Scientist: The target is the tRNA threonylcarbamoyladenosine biosynthesis protein TsaE from Bacteroidota: MEWICTDLSQLDSISAEIIKLSKSKKIAFHASMGAGKTTLIKSICKELKVIDVVKSPTFSIVNEYISEINGKIYHFDFYRLEDKSEAYDIGVESYFDSSAYSFVEWPSLIGDLLPSDFAHIYIDVEKEKRIIKLVFND

The starting minibinder is: SEAEVRALAERAIARLKRGEPEEPGDLEAIRALIERYLQMLMRRRPSLKTLRSMRRRAKKVAPASLVDEIFDEFEAELRRRQ

Structure prediction before any mutation:
């Protein structure tokens, strides 16, 4: 599934479609710095009725949010990860095995710790627009 | 609540990053956020390498003396479990 986003006002409908169409609550976000990963995660969390302030984790690698309709949601940002063993030590496998949503920024930095059954969102910047793709690996 | 603790700490961190005057409770809010995360992490028996990496990350958002005080306690606890 693919969307073209030229304006932030489109994110609400795109996020609602992502939630509806995603086969997994575990979603990895692939994009360059500044392409809109966190902005899209904020919009998805808004559609999930998250009551917390949604921001990329800074020192903690993971933030926990409460959704009024889905319980706990986990938001990971591995950008500042020094070694993937840190992700193992915080127990990412237990988070990913839970029934909660997990939103993962910079998923490549944890390598094989990312399960193969994640949904994948790709954000490509093309001039003044974003191309957002939702992909599943069979 | 967890939401209120995080929101207070994030506002305090933002003030520090902007160089604005500290407000009452800012350091307590930052301490509570860091300690809460470390208490959760300690249940997983992390390596000292992981704690030291997190100490370095925490110093990017919080005063170094506060971070060192907190992490010294948790590293000492981890060593005692050996």
């Amino acid at each position: 599934m693919e969307w073209i986003c030229t304006d932030l006002s489109q994110l609400d409908s795109i996020s609602a479609e992502i939630i509806k169409l995603s086969k997994s609550k575990k979603i990895a976000f692939h994009a360059s710095m500044g392409a809109g990963k966190t902005t899209l995660i904020k919009s998805i969390c808004k559609e999930l009725k998250v009551i917390d302030v949604v921001k990329s984790p800074t020192f903690s690698i993971v933030n926990e949010y409460i959704s009024e309709i889905n319980g706990k949601i986990y938001h990971f940002d591995f950008y500042r990860l020094e070694d993937k063993s840190e992700a193992y030590d915080i127990g990412v496998e237990s988070y990913f095995d839970s029934s909660a949503y997990s939103f993962v920024e910079w998923p490549s930095l944890i390598g094989d710790l990312l399960p193969s059954d994640f949904a994948h969102i790709y954000i490509d910047v093309e001039k003044e627009k974003r191309i957002i793709k939702l992909v599943f690996n069979d | 609540s967890e939401a209120e603790v995080r929101a207070l700490a994030e506002r305090a961190i933002a003030r520090l990053k902007r160089g604005e005057p500290e407000e009452p409770g800012d350091l307590e809010a930052i301490r509570a956020l860091i300690e809460r995360y470390l208490q959760m992490l300690m249940r997983r028996r992390p390596s000292l390498k992981t704690l030291r990496s997190m100490r370095r990350r925490a110093k990017k958002v919080a005063p170094a003396s506060l971070v060192d005080e907190i992490f010294d306690e948790f590293e000492a606890e981890l060593r005692r479990r050996q």

Colleague: All the structures and binding changes we discuss are computed predictions, not measurements.

Scientist: The first variant changes the binder's L to M at position 33 and R to Y at position 44, both in helix 2. L33 rests against target F59, while R44 touches target I90 and G91 and hydrogen-bonds to the I90 backbone. What happens?

Colleague: The calculation disfavors it. M33 still meets F59, and Y44 touches target I90, G91 and S94, but without the hydrogen bond. Binder S47 also loses its backbone bond to target D89. Those losses may matter, though neither substitution can be blamed alone.

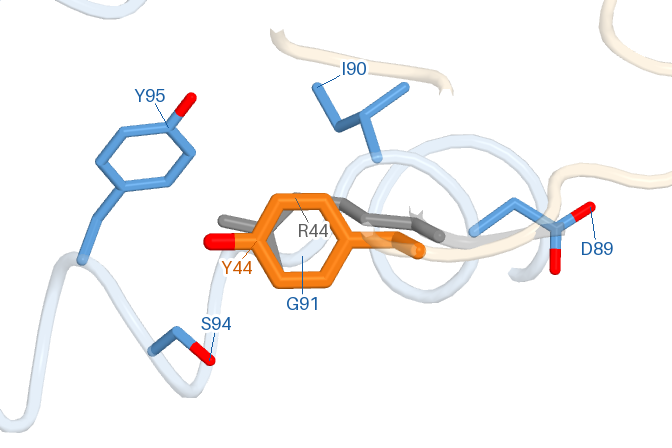
R to Y at position 44 near target I90, G91 and S94, with the old side chain gray, the new one orange and target residues blue. The close-ups each come from a single predicted structure, whose polar contacts are dashed; the discussion ignores those that don't recur across predictions.

Scientist: What about R to A at position 44, together with E to R at position 10, where the helix 1 glutamate grazes target K55?

Colleague: That pair is strongly disfavored, and the binder cannot be placed reliably. Alanine lacks arginine's reach and hydrogen bonding, and R10 might repel K55, but both explanations are conjecture.

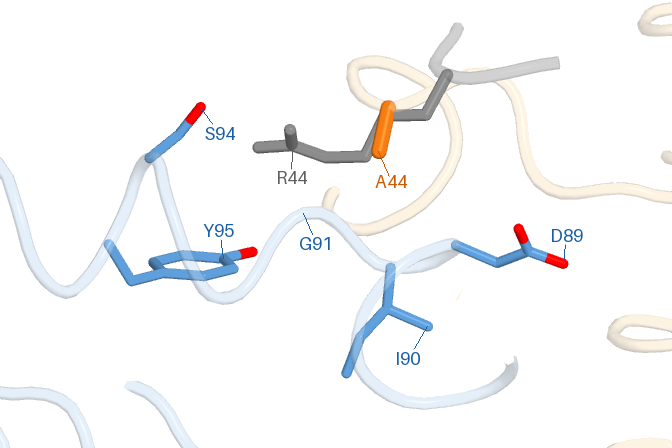
R to A at position 44, near target D89, I90 and G91.

Scientist: In helix 3, binder S53 hydrogen-bonds to target E82 and E86. How does S to R at position 53 fare?

Colleague: It is disfavored, although arginine forms salt bridges with both glutamates. Elsewhere, binder L33 leaves target F59 and binder S47 loses its backbone bond to target D89, so accommodating the longer side chain may cost more than it gains.

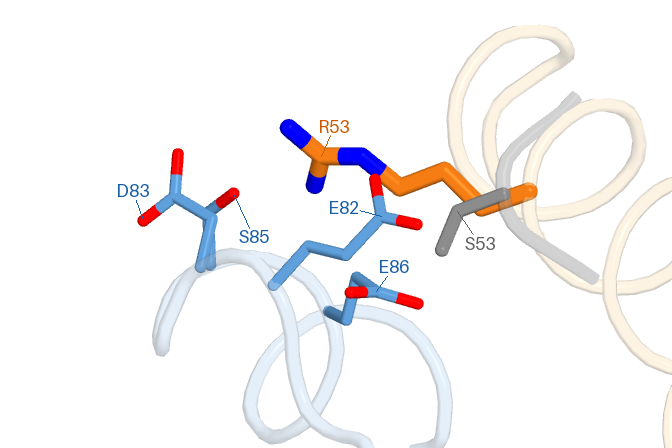
S to R at position 53, beside target E82 and E86.

Scientist: Binder R57, a turn along, touches target F59, I61 and R80, bonds to the F59 and R80 backbones, and pairs with target E86. And R to N at position 57?

Colleague: The calculation is essentially indifferent. Asparagine keeps contact with F59 and R80, including the R80 backbone bond, which may be enough to do without the salt bridge. The baseline keeps arginine.

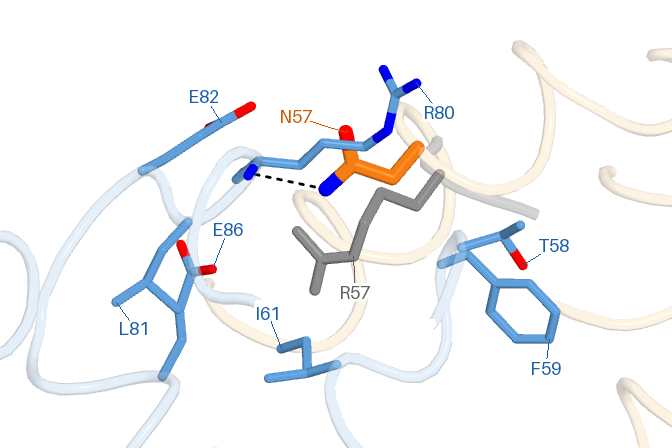
R to N at position 57, among target F59, I61, R80 and E86.

Scientist: Binder A3, in helix 1, only brushes target D52. What does A to K at position 3 do?

Colleague: It makes little difference and is not kept. Lysine gains a salt bridge with D52, while binder R6 loses its bond to the target E64 backbone, perhaps an even trade.

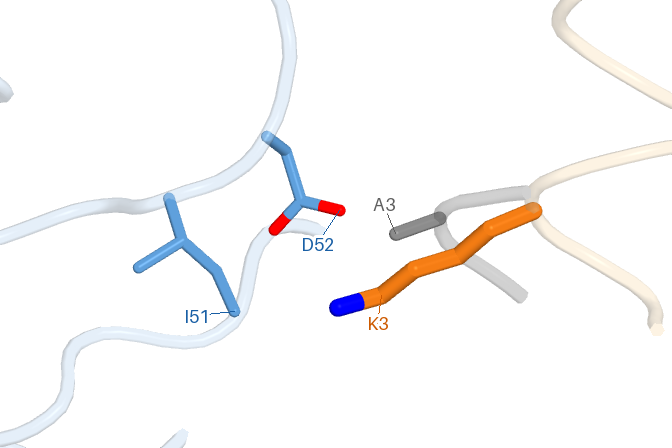
A to K at position 3, near target I51 and D52.

Scientist: Take Y to K at position 37, in helix 2. The tyrosine lies against target F59, S60 and V62 and hydrogen-bonds to the S60 backbone.

Colleague: This is favored by the calculation and becomes the baseline. K37 still touches F59 and S60, and now bonds to the V62 backbone and to target N63. Binder M54 also gains contact with F59. Lysine's flexible chain probably preserves packing while carrying its amine to these polar partners.

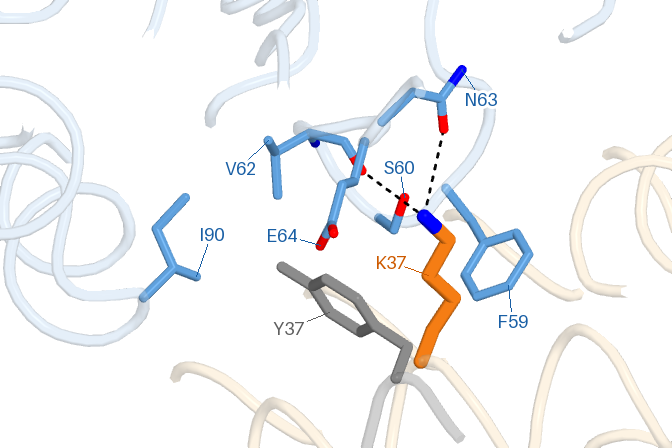
Y to K at position 37, beside target F59, S60, V62 and N63.

Scientist: With K37 in place, what about Q to E at position 39, a helix 2 site with no lasting target contact?

Colleague: It is neither favored nor disfavored. Glutamate makes no lasting contact either, which likely explains why. Q39 stays.

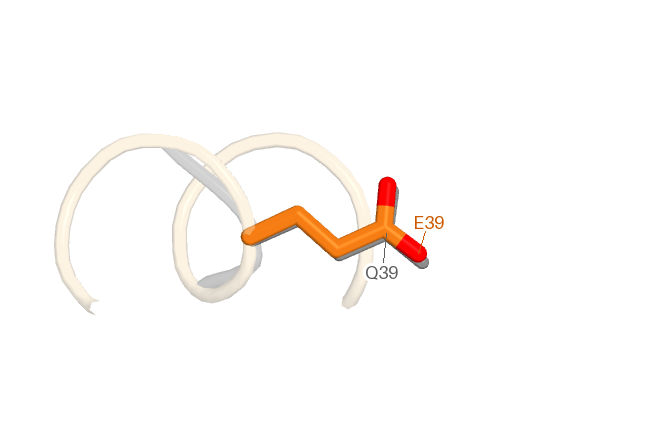
Q to E at position 39, with no target residue near enough to draw.

Scientist: Now combine I to M at position 34 with T to K at position 50. I34 touches target F59 from helix 2. T50, in helix 3, touches target E86 and D89 and hydrogen-bonds to D89.

Colleague: The calculation disfavors this heavily and gives no trustworthy arrangement. Despite the acidic neighbours, lysine may not fit where threonine sits, though the methionine could also be responsible.

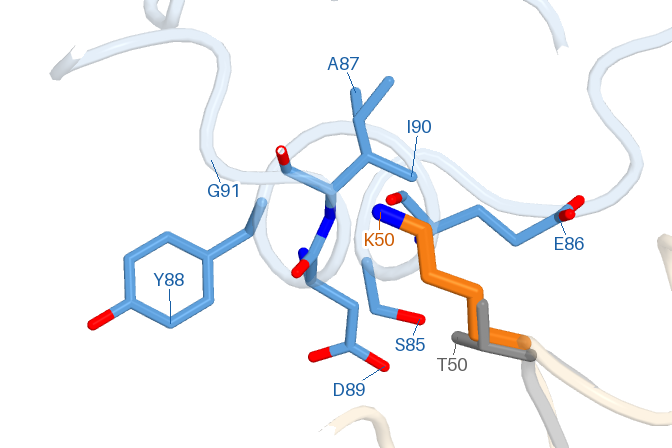
T to K at position 50, overlaid on the earlier pose near target E86 and D89.

Scientist: Binder R6, in helix 1, forms a salt bridge with target D52 and bonds to the target E64 backbone. What follows from M in its place, R to M at position 6?

Colleague: That is disfavored. Methionine finds no stable contact, and its inability to replace either polar interaction is the likely reason.

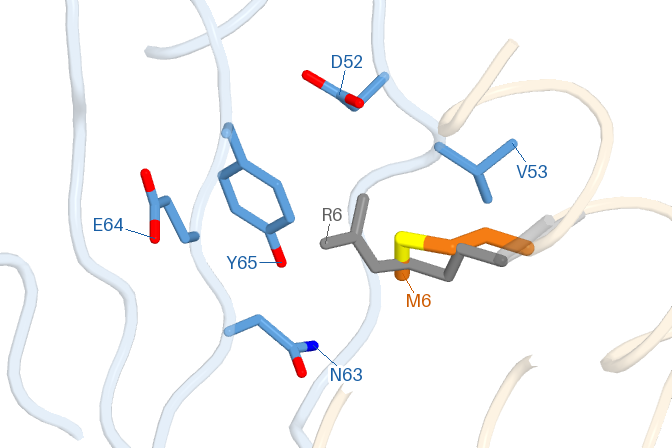
R to M at position 6, near target D52 and E64.

Scientist: And R to N at position 6, replacing that same arginine?

Colleague: It too is disfavored against the baseline. Asparagine only skims target D52, suggesting that polarity without arginine's length or charge is insufficient here.

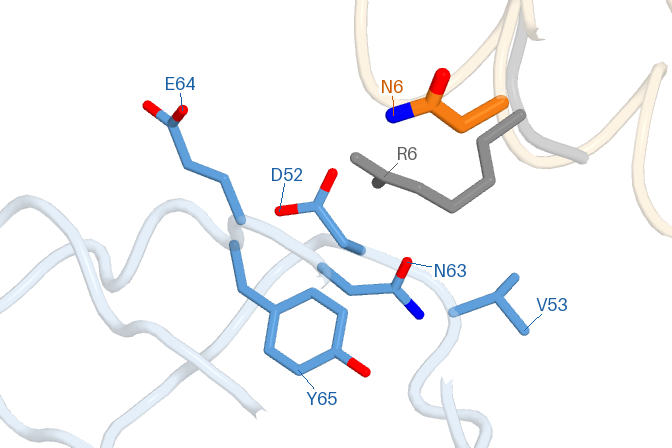
R to N at position 6, near target D52, N63 and E64.

Scientist: Consider V to I at position 5 with L to F at position 33. V5, in helix 1, has no persistent target contact, and L33 meets target F59.

Colleague: The calculation favors the pair, and both join the baseline. F33 lies against F59, as does binder F71 from helix 4, while I5 stays off the target. Binder R6 gains contact with target N63, although the binder's salt bridges to target D52 and K55 disappear. Aromatic packing around F59 plausibly helps, but I5 could contribute from within the binder.

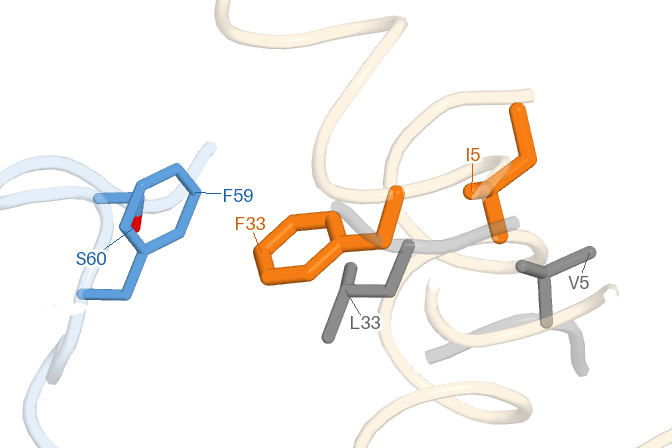
L to F at position 33 and V to I at position 5, with target F59 and S60.

Scientist: Binder M54 touches target F59 from helix 3. How about M to H at position 54?

Colleague: It comes out disfavored. Histidine keeps F59 and adds a hydrogen bond to target E86, but binder R44 and P46 lose contacts with target D89. A polar ring may suit this spot less than flexible, nonpolar methionine.

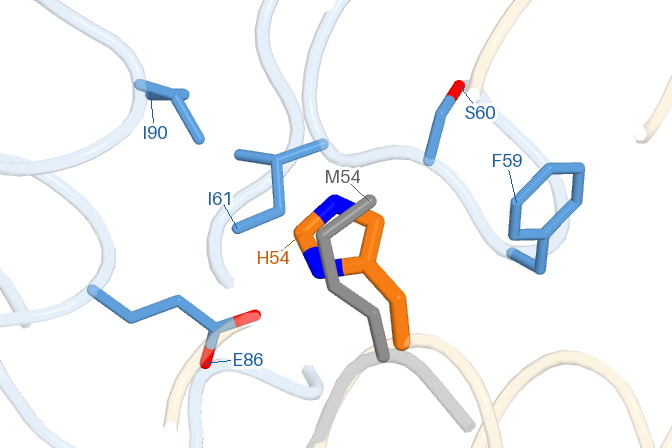
M to H at position 54, near target F59 and E86.

Scientist: Binder F33 and F71 both meet target F59. What if we make F to M at position 33 and F to L at position 71?

Colleague: Together they are disfavored. M33 retains the contact, whereas L71 loses it. That fits a preference for aromatic rings around F59, without showing which substitution matters more.

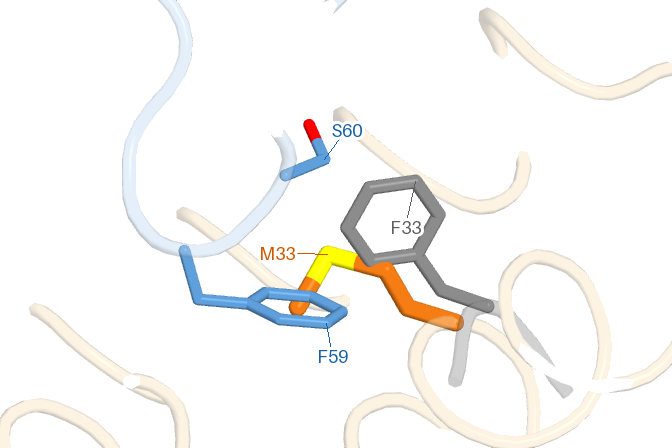
F to M at position 33, beside target F59 and S60.

Scientist: Binder P46, in the loop between helices 2 and 3, rests on target D89. What does P to D at position 46 give?

Colleague: A variant the calculation strongly disfavors. D46 makes no stable contact, the binder shifts, and its R6 loses target N63, E64 and Y65, despite new contacts elsewhere. Repulsion from D89 and the loss of proline's rigidity are both plausible causes.

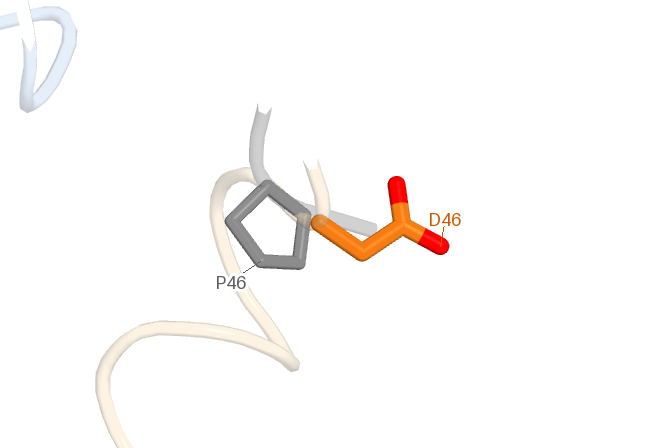
P to D at position 46, with the old binder overlaid on the new pose and no target residue near enough to draw.

Scientist: Back at the methionine beside target F59, what about M to I at position 54?

Colleague: Isoleucine is disfavored. It touches F59, but binder K37 and F71 no longer do. Taken with the histidine result, this suggests that methionine's unbranched shape matters, beyond its being hydrophobic.

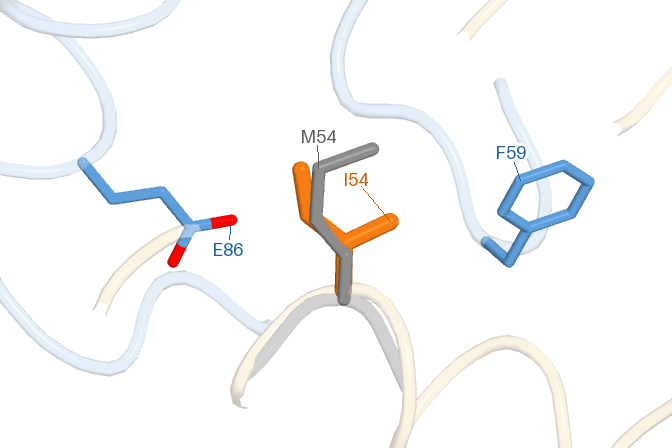
M to I at position 54, near target F59 and E86.

Scientist: Next is L to W at position 41 with R to T at position 56. L41, in helix 2, touches target D89 and I90, and R56, in helix 3, forms a salt bridge with target E82.

Colleague: The calculation disfavors the combination. W41 reaches target F59, S60 and I90, but T56 loses the salt bridge, and binder K49 and S53 lose packing against target D83 and E82, respectively. Either tryptophan's bulk or reduced contact with this acidic stretch could account for it.

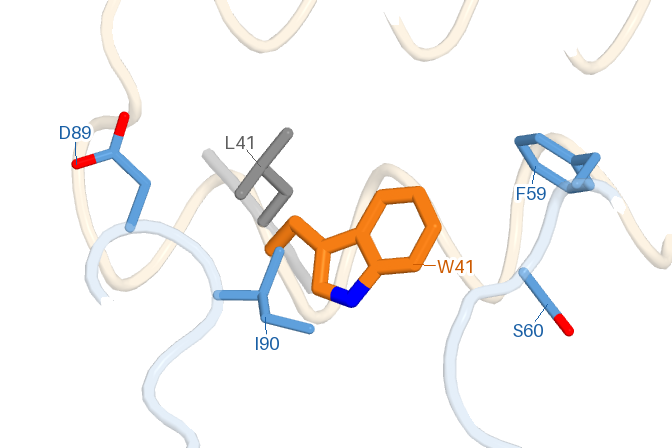
L to W at position 41, among target F59, S60, D89 and I90.

Scientist: In this baseline, binder A3 sits against target D52. How does A to P at position 3 do?

Colleague: It is favored and carried forward. Proline still touches D52, while target F59 regains binder R57 and loses binder F71. These contacts don't clearly explain the gain, though proline may steady the start of helix 1.

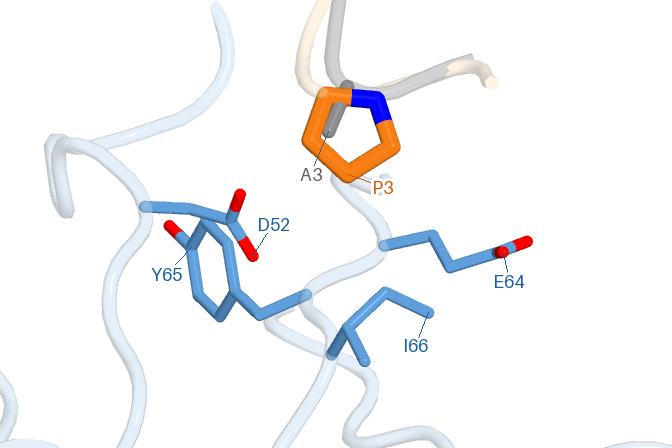
A to P at position 3, near target D52, E64 and Y65.

Scientist: What about I to L at position 34 with K to R at position 37? Both old residues touch target F59, and K37 also meets target S60 and bonds to the target V62 backbone.

Colleague: These conservative substitutions are disfavored. L34 keeps F59, but R37 retains only S60, and binder E2 loses a bond to the target E64 backbone. Arginine's broad tip may not fit where lysine's amine does, although leucine's part is not isolated.

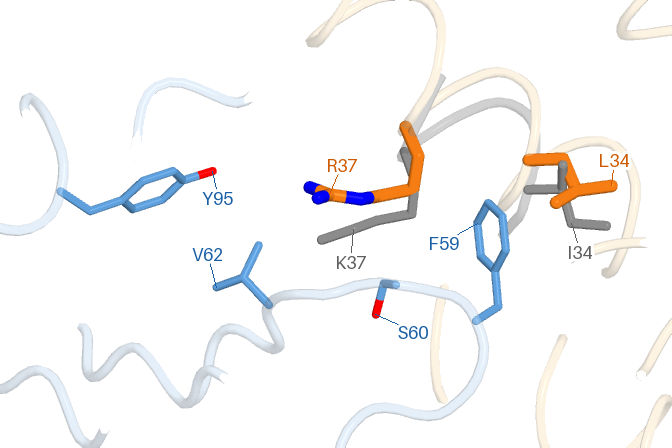
K to R at position 37 and I to L at position 34, near target F59, S60 and V62.

Scientist: Which design comes out best overall?

Colleague: The one carrying P3, I5, F33 and K37, which the calculation strongly favors over the start: SEPEIRALAERAIARLKRGEPEEPGDLEAIRAFIERKLQMLMRRRPSLKTLRSMRRRAKKVAPASLVDEIFDEFEAELRRRQ

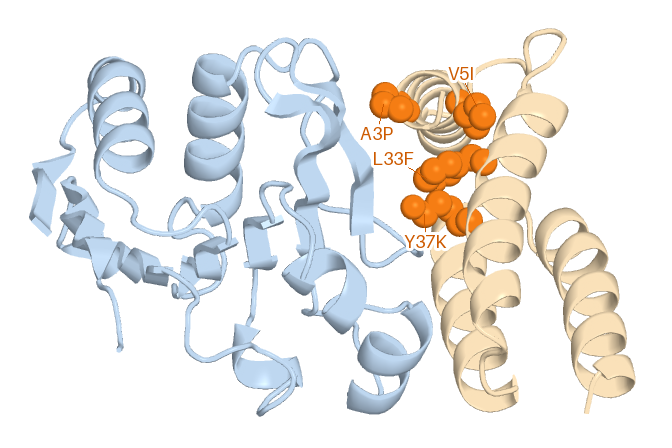
The whole final complex, with the target pale blue, the binder pale orange and side chains that differ from the start as orange spheres.

Scientist: So what does this target want from a binder?

Colleague: The predictions favor surrounding target F59 with nonpolar packing from binder F33, I34, M54 and A58. Methionine is preferred to histidine or isoleucine at 54, and an aromatic ring appears useful at 33, though it never changes alone. At 37 they favor lysine, which combines packing with a backbone hydrogen bond. In helix 1 they favor proline at 3 and a long, hydrogen-bonding arginine at 6.

Around target D89 and I90, the favored design keeps binder L41, R44, P46, S47 and T50, while binder K49, R56 and R57 pair with target D83, E82 and E86, although asparagine is tolerated at 57. The predictions argue against aspartate at 46 and arginine at 53 and, less certainly because the substitutions come in pairs, against replacing R44 or T50. An added salt bridge brings no predicted gain in the variants where existing contacts are lost along with it.